# Side chains at a minibinder interface with an SRPBCC family protein

The target is an SRPBCC family protein from Actinomycetes.

Target sequence: MKLLFEASERVAAPITRVQPLLDEGWALDAFLGRGGPTAYQYIDVDHRDGVVGFQGHWWYRGELSAAPENGTTLLTYRVYNIAPRLAWAVPLANKMFIGYDKQVRSSAAGLARAIEQHLT

Starting minibinder: SEAEAEERARRFLKAFVRLLKALLKKERGDGPTDAELERDAREIARNILIDAPVGVSPKALRAIRRLLRLLQ

Backbone model:
């Protein structure tokens, strides 16, 4: 399993308010964009040590986690390459037509804002 | 136009599959036939693209969906 991308965003709320949203599955539902009709059909979800993991069929693993930071929360989104074979093809495809690093940062920021809005 | 986007997608997919075939041939040597390499290269392309939509822009998502359709 190899880390491809990582983005962190501050959430203006304490960890005690944010962690339950991860544990309950609310944050992941918001992150995946309810009503988005596509690749989310086959996302396997797991929970371990306060981390929400979600995996595609072959290469994609995403993780959402939260840590306390000075009375606020640092929300982190990590994307891993878990391809069992031909792992080199994944970075090649991601570079050629996705711009995935920008998308990862944008998605993390969007979730941080959605959490803040939900808690007000 | 839609027709131009379709042609660009066909051209890109052809090049991508050809590249994957070449890399599979390098890895596997002389065992597989060309038809087997083509099939496997297209399956790899499909597997990559099916997992790719998470967290991408609407424009990127539409492009990925077009490529998946062409791989059927």
């Amino acid at each position: 399993m190899k880390l491809l991308f990582e983005a962190s965003e501050r959430v203006a709320a304490p960890i005690t308010r944010v962690q339950p949203l991860l544990d309950e599955g609310w944050a992941l539902d918001a992150f995946l964009g309810r009503g988005g009709p596509t690749a989310y059909q086959y996302i396997d979800v797991d929970h371990r040590d306060g981390v929400v993991g979600f995996q595609g069929h072959w290469w994609y693993r995403g993780e959402l986690s939260a840590a306390p930071e000075n009375g606020t929360t640092l929300l982190t989104y990590r994307v891993y390459n878990i391809a069992p074979r031909l792992a080199w093809a994944v970075p090649l495809a991601n570079k050629m037509f996705i711009g995935y690093d920008k998308q990862v940062r944008s998605s993390a920021a969007g979730l941080a804002r959605a959490i803040e809005q939900h808690l007000t | 136009s839609e027709a131009e986007a379709e042609e660009r997608a066909r051209r890109f997919l052809k090049a991508f599959v050809r590249l994957l075939k070449a890399l599979l041939k390098k890895e596997r040597g002389d065992g597989p036939t060309d038809a087997e390499l083509e099939r496997d290269a297209r399956e790899i392309a499909r597997n990559i693209l099916i997992d790719a939509p998470v967290g991408v822009s609407p424009k990127a998502l539409r492009a990925i969906r077009r490529l998946l359709r062409l791989l059927q």

Every structure and binding outcome below is an in silico prediction rather than a measurement.

## Edges of the helical contact

The first variant is I50S/R65Y. Binder Ile50, in helix 2, grazes target His57, while Arg65, in helix 3, rests against target Thr38. The pair is expected to hurt, and the starting sequence remains the working design. The variant cannot be placed reliably on the target, so there are no new contacts to interpret.

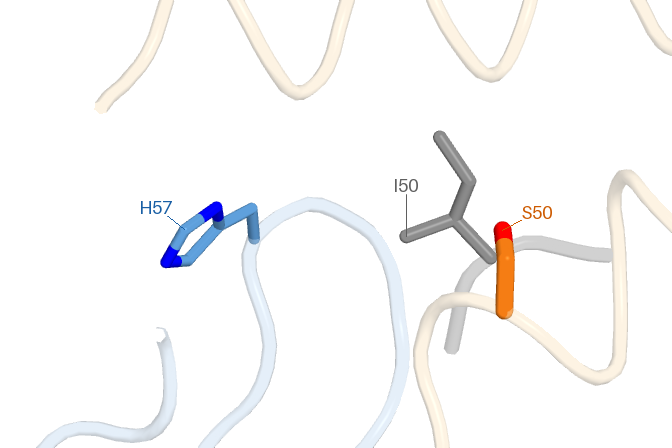
I50S beside target His57, with the old side chain in gray, the new one in orange and target residues in blue. These views use one predicted model apiece and draw its polar contacts as dashes; the text follows the consensus of the predictions, so the two can differ.

L23G removes a helix 1 side chain that lies against target Trp88. The modelled interface improves greatly, and this becomes the working design. Gly23 only skims target Leu86 and Trp88, but the binder shifts: its Ile48 now meets target Trp59, and its Asp51 gains a backbone hydrogen bond to the same residue. Losing the leucine may let helix 2 settle more favorably.

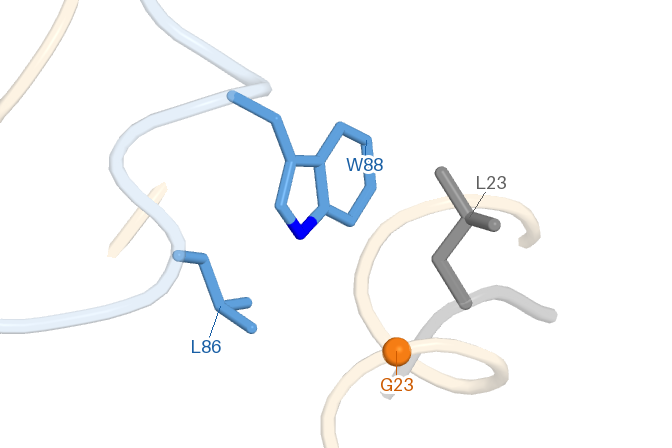
L23G near target Leu86 and Trp88.

A52L/S57L enlarges two small binder residues, Ala52 in light contact with target Thr38 and Ser57 with target Gln103. The variant underperforms in silico and is set aside. Leu52 reaches target Trp59, Phe97 and Tyr100, and Leu57 leans on Gln103. However, binder Pro53 leaves target Trp59 and Tyr60, and Asp51 loses its added hydrogen bond, so the new packing may come at its neighbors' expense.

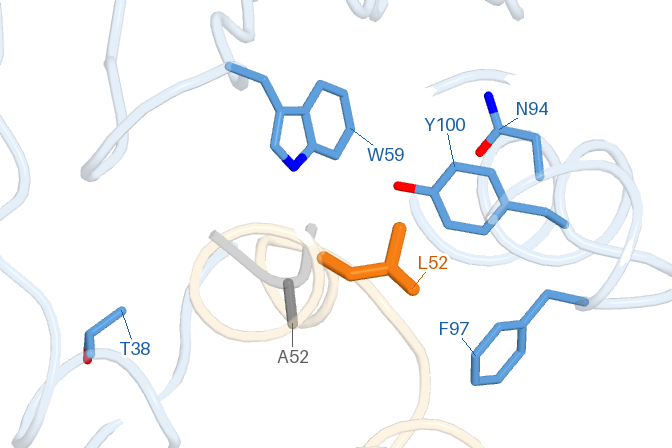
A52L among target Thr38, Trp59, Asn94, Phe97 and Tyr100.

R65Q neutralizes a helix 3 arginine that now only brushes target Thr38 and Ala39. It is predicted to weaken binding, so Arg65 stays. Gln65 keeps a faint contact with Ala39, and binder Ile64 parts from target Phe97. These small changes do not clearly explain the result.

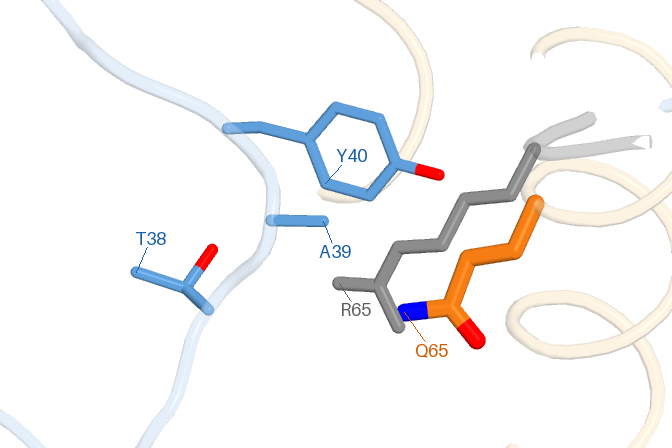
R65Q beside target Thr38, Ala39 and Tyr40.

L24V/I64V trims Leu24 in helix 1, which contacts target Leu86, and Ile64 in helix 3, which contacts target Phe97. The pair is expected to help, and both mutations are carried forward. Val24 just reaches target Arg85 and Leu86, while Val64 has no stable partner. Binder Asp40 gains a salt bridge to target Arg85, and binder Arg28 no longer sits near that like charge. Better electrostatics is a plausible cause, though neither valine can be credited alone.

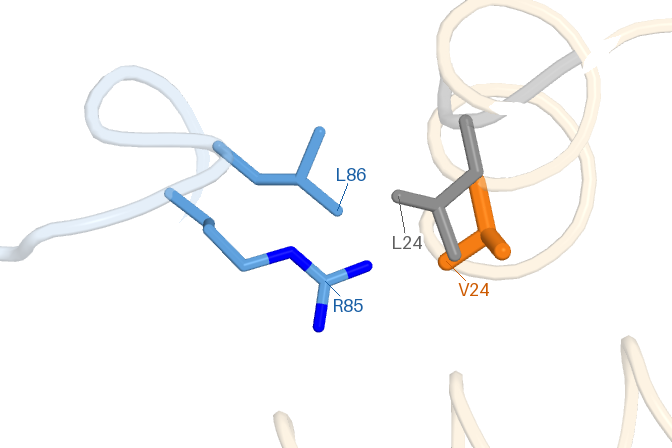
L24V next to target Arg85 and Leu86.

## The face against target Trp58 and Phe97

F16G/V54M changes Phe16 in helix 1, which covers target Ala89 and Ala93, and Val54 in the loop after helix 2, which touches target Leu32. The modelled interface deteriorates sharply, and the pair is dropped. In a shifted pose, Gly16 makes only glancing contact with target Met96 and Phe97, as does Met54 with target Gln41 and Tyr100. The salt bridges to target Arg85 disappear. Removing a ring from over two small alanines probably leaves a hollow, although the methionine may also contribute.

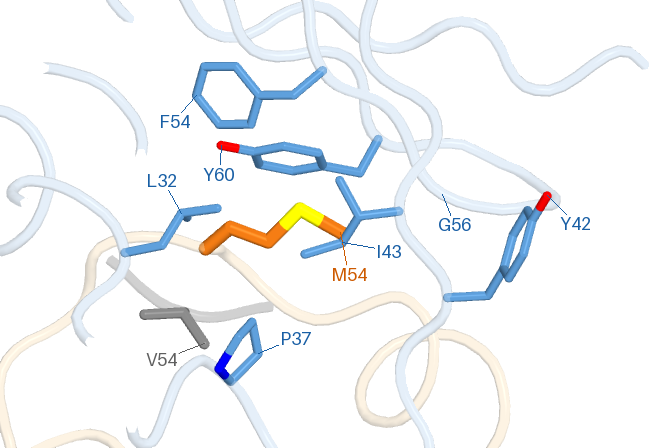
V54M with target Leu32, Pro37, Ile43, Phe54 and Tyr60 among the residues drawn.

N47E replaces a helix 2 asparagine that sits against target Trp58. This single mutation is predicted to weaken binding severely and is not kept. No dependable pose emerges, so the cause is uncertain, but a longer, charged side chain may be hard to accommodate beside the indole ring.

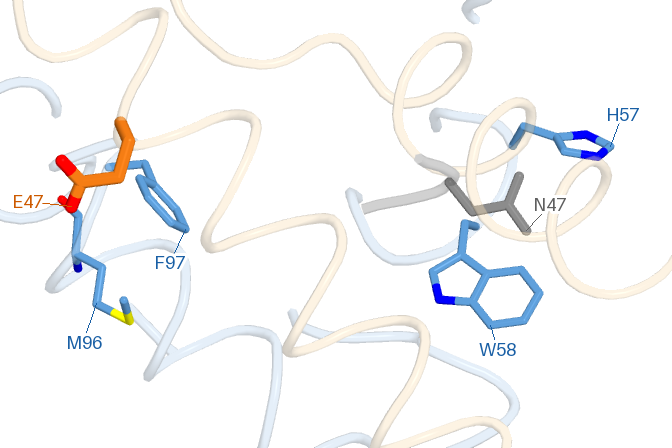
N47E laid onto the earlier pose, with target His57, Trp58, Met96 and Phe97.

N47Y/I48F alters the same asparagine together with binder Ile48, which nestles among target Trp59, Ala89 and Val90 and makes a backbone hydrogen bond to Trp59. The variant underperforms badly in silico, leaving the working design unchanged. Its position on the target is again unresolved. Two aromatic rings may be too bulky for this stretch of helix 2.

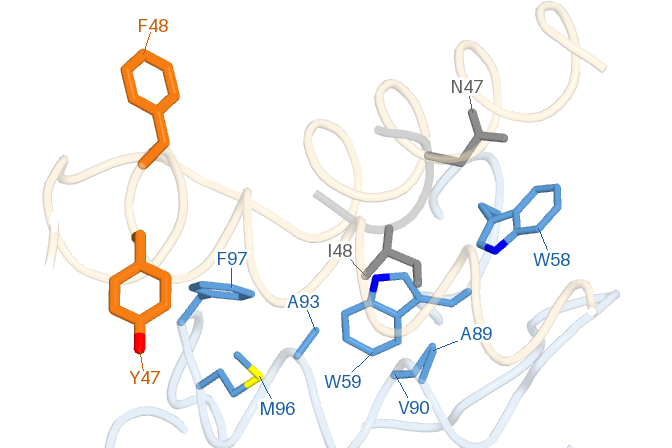
N47Y/I48F laid onto the earlier pose, near target Trp58, Trp59, Ala89 and Val90.

F12S puts a small polar residue in place of a helix 1 ring that contacts target Met96 and Phe97. The mutation is predicted to strengthen binding and joins the working design. Ser12 still meets Phe97. Elsewhere, binder Leu20 gains contact with target Trp88, and binder Pro53 and Val54 form backbone hydrogen bonds to target Tyr40 and Tyr60, respectively. The benefit may come from the binder settling once the rigid ring is gone.

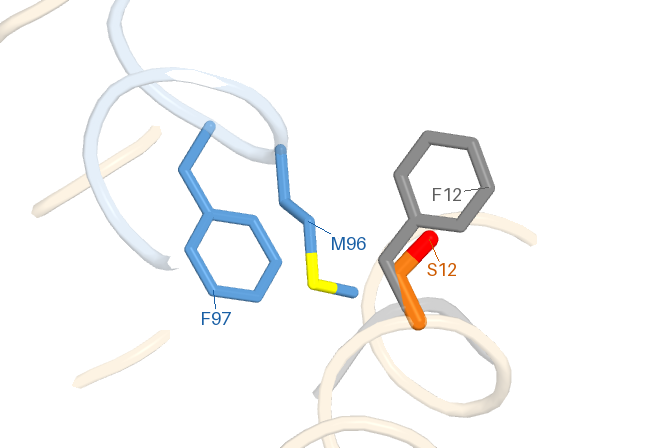
F12S beside target Met96 and Phe97.

## The end of helix 2 and the adjoining loop

In D51I/P53F/L67M, the first mutation removes Asp51, which lies along the target's Gly56 to Tyr60 segment and hydrogen bonds to the backbone of His57, Trp58, Trp59 and Tyr60. Binder Pro53 rests on target Trp59, Tyr60 and Tyr100, and Leu67 on target Phe97. The combination is expected to hurt greatly and is discarded. Ile51 retains only packing with Trp59, Phe53 hardly reaches target Gly35 and Ala39, and Met67 stays on Phe97. A hydrocarbon side chain cannot accept hydrogen bonds from backbone amides, which makes D51I the likeliest culprit.

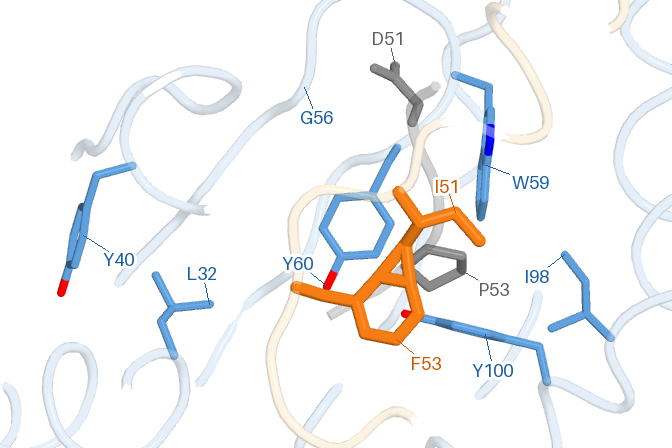
D51I/P53F near target Tyr40, Gly56, Trp59, Tyr60 and Tyr100.

A52M lengthens a helix 2 residue that grazes target Tyr40. Predicted binding is essentially unchanged, and the working design keeps alanine. Met52 finds target Ile98, but binder Pro53 and Val54 lose backbone hydrogen bonds to target Tyr40 and Tyr77. The gain and losses may cancel.

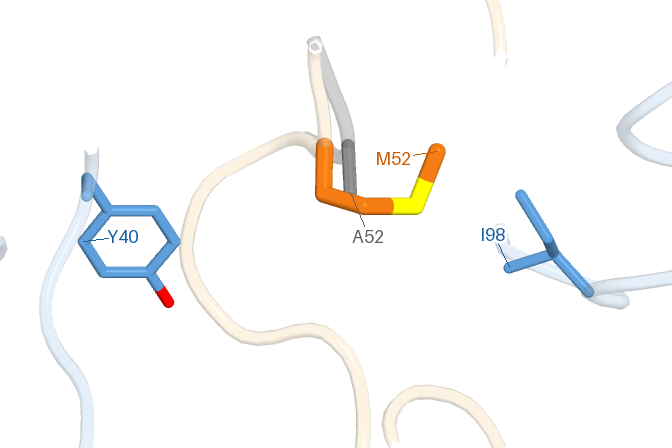
A52M with target Tyr40 and Ile98.

Next is F16I/P53Y/V56H. Binder Phe16 now spans target Ala89, Leu92, Ala93, Met96 and Phe97, Pro53 holds its aromatic contacts, and loop residue Val56 touches target Tyr100. The modelled interface deteriorates markedly, so none is retained. Ile16 reaches only Ala93 and Phe97, and Tyr53 has no lasting contact, although His56 adds a hydrogen bond to Tyr100. Reduced packing at positions 16 and 53 probably outweighs that bond.

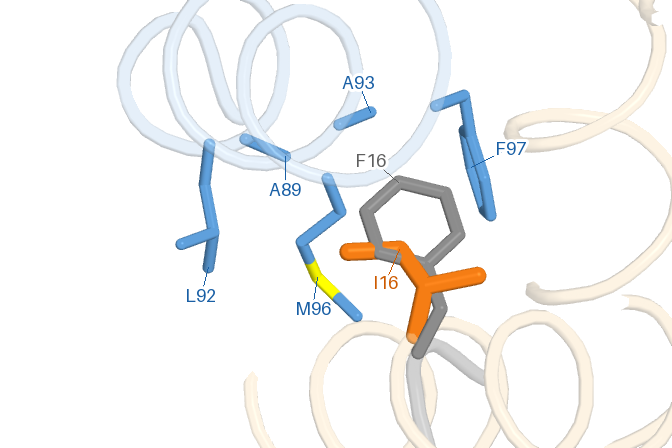
F16I facing target Ala89, Leu92, Ala93, Met96 and Phe97.

D51E/P53E/V56Q lengthens the aspartate that holds the target backbone, and replaces Pro53 and Val56, both in contact with target Tyr100. This variant underperforms in silico and is left behind. Glu51 preserves the hydrogen bonds to target His57 through Tyr60, and Gln56 stays on Tyr100, but Glu53 only skims target Ala39 and Tyr40. Binder Val54 also leaves target Phe31 and Leu32. Keeping a carboxylate may explain why the setback is milder than in the Ile51 variant, though the accompanying mutations differ.

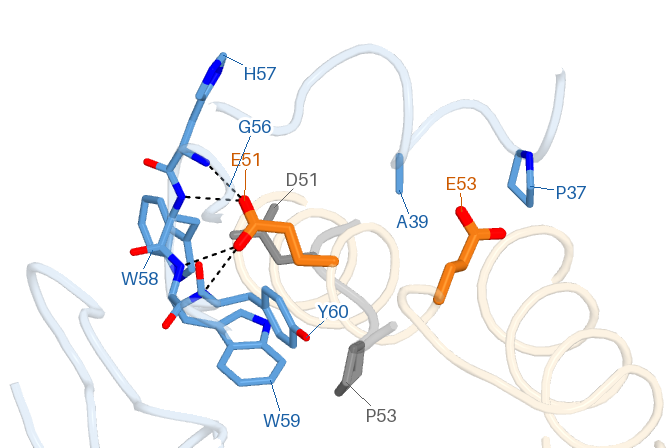
D51E/P53E beside target Pro37, Ala39 and the Gly56 to Tyr60 segment.

I48G deletes the side chain lodged among target Trp59, Ala89 and Val90. It is predicted to weaken binding substantially, and Ile48 stays. Gly48 keeps the backbone hydrogen bond to Trp59 but none of the packing, and binder Asn47 loses target Trp58. The hydrophobic side chain therefore seems to matter in itself, and glycine may also loosen the helix.

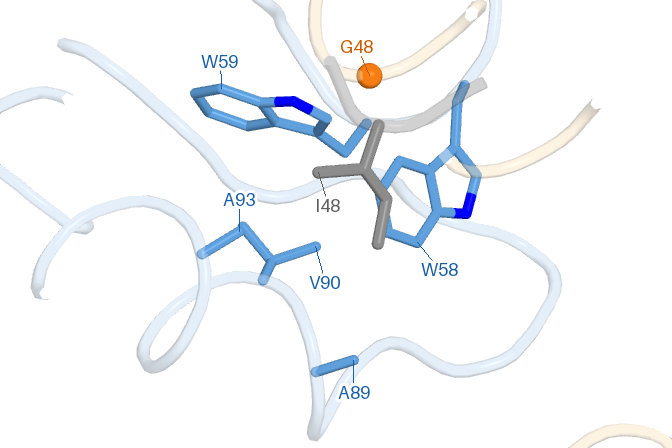
I48G among target Trp58, Trp59, Ala89, Val90 and Ala93.

R46Y/V54G/V56I combines a helix 2 position that has no stable target contact with two loop positions. Binder Val54 sits among target Phe31, Leu32, Tyr40, Phe54 and Tyr60, and Val56 against target Tyr100. The set is expected to hurt and is not adopted. The binder shifts, with Tyr46 still unengaged, Gly54 barely reaching target Tyr100 and Gln103, and Ile56 brushing target Ile98. Loss of the valine from its largely aromatic pocket is a reasonable explanation.

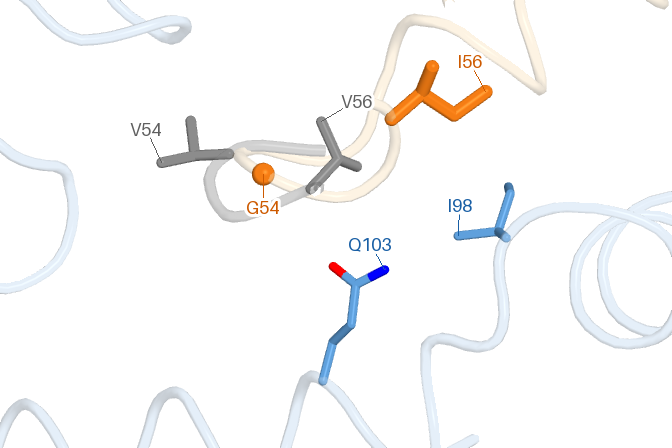
V54G/V56I with the old binder laid onto the new pose, near target Ile98 and Gln103.

## Around target Met96 to Tyr100

A15I/A52M/P53Q changes Ala15, which has no steady partner, Ala52, which lightly touches target Tyr40, and Pro53, which lies on target Trp59, Tyr60 and Tyr100. The variant outperforms the working design in silico and replaces it. Ile15 remains unengaged and Gln53 only grazes target Ala39, but Met52 now fits among target Ala93, Asn94, Phe97, Ile98 and Tyr100. Since A52M alone made little difference, the gain appears to need at least one companion mutation. Perhaps replacing the rigid proline lets the methionine reach this patch.

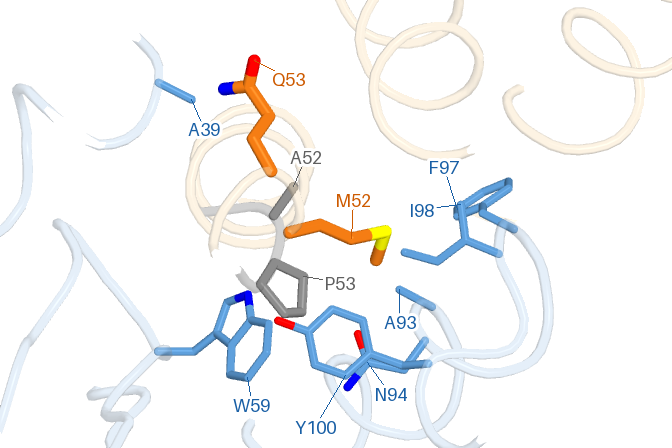
A52M/P53Q with target Ala39, Trp59, Ala93, Asn94, Phe97, Ile98 and Tyr100.

S12M places a flexible hydrophobic chain where binder Ser12 meets target Phe97. The modelled interface holds about level, so serine remains. Met12 contacts target Met96 and Phe97, much as the original phenylalanine did, while binder Val54 loses target Phe54. Extra contact here seems to bring no net benefit.

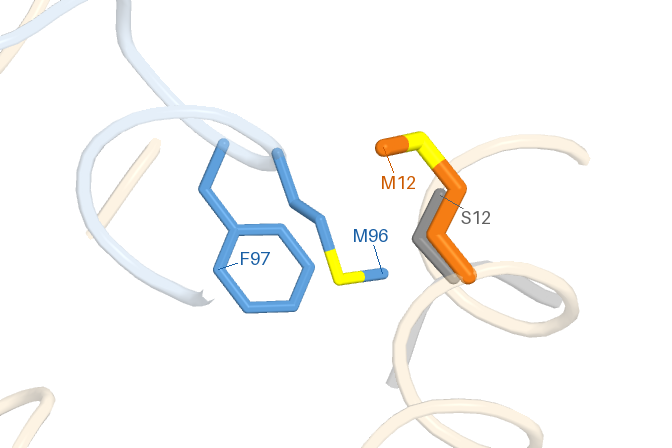
S12M beside target Met96 and Phe97.

D51E/V64R extends the aspartate bonded to the target backbone and puts a charge in place of Val64, which now rests on target Ile98. The pair is predicted to weaken binding and is not carried forward. Glu51 keeps the hydrogen bonds and Arg64 still contacts Ile98, but binder Met52 trades target Phe97 and Tyr100 for Trp59. The longer acid may displace its neighbor, although an effect of the arginine cannot be excluded.

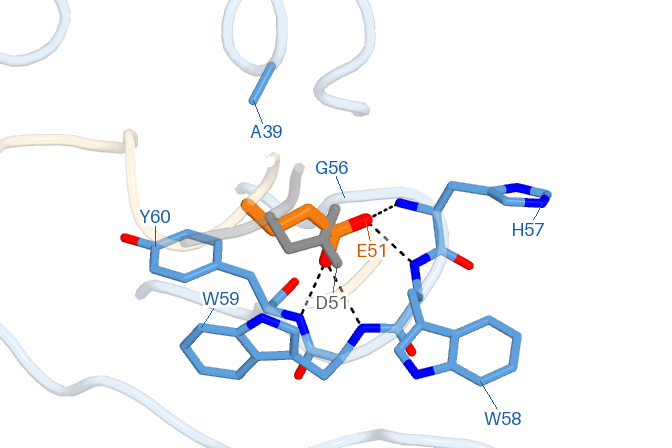
D51E beside target Ala39 and the Gly56 to Tyr60 segment.

## The interface as a whole

The best design carries F12S/A15I/L23G/L24V/A52M/P53Q/I64V and far outperforms the starting sequence in silico.

Final sequence: SEAEAEERARRSLKIFVRLLKAGVKKERGDGPTDAELERDAREIARNILIDMQVGVSPKALRAVRRLLRLLQ

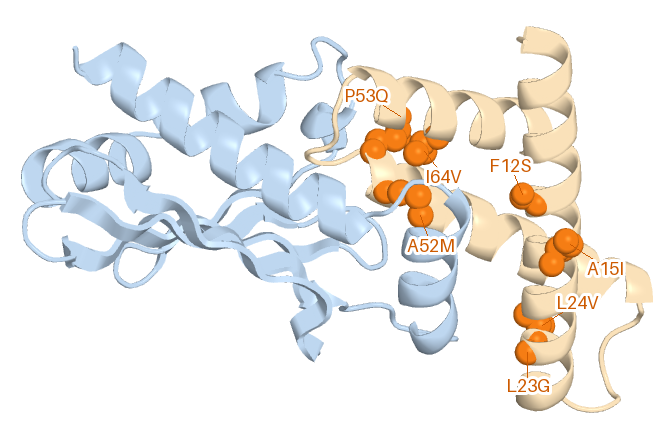
The final complex, with the target in pale blue, the binder in pale orange and side chains that differ from the start as orange spheres.

The predictions favor a binder anchored through helix 2, with a small neutral Asn47 against target Trp58, a branched hydrophobic Ile48 among target Trp59, Ala89 and Val90, and the short carboxylate of Asp51 holding the target backbone from His57 to Tyr60. Around this core, they favor an aromatic Phe16 across the target's Ala89 to Phe97 surface and a compact Val54 near target Phe54 and Tyr60. Binder Met52, accompanied by Ile15 and Gln53, fills the patch by target Ile98, while acidic binder residues at 27 and 40 complement target Arg85.

The predictions argue against glutamate at binder position 47, glycine at 48 and glutamine at 65. Variants that replace Phe16, Asp51 or Val54 also fare worse, though always alongside other mutations. Bulk at the margins is not automatically useful: glycine is preferred to leucine at 23, and serine to phenylalanine at 12, probably because they let the central contacts settle into place.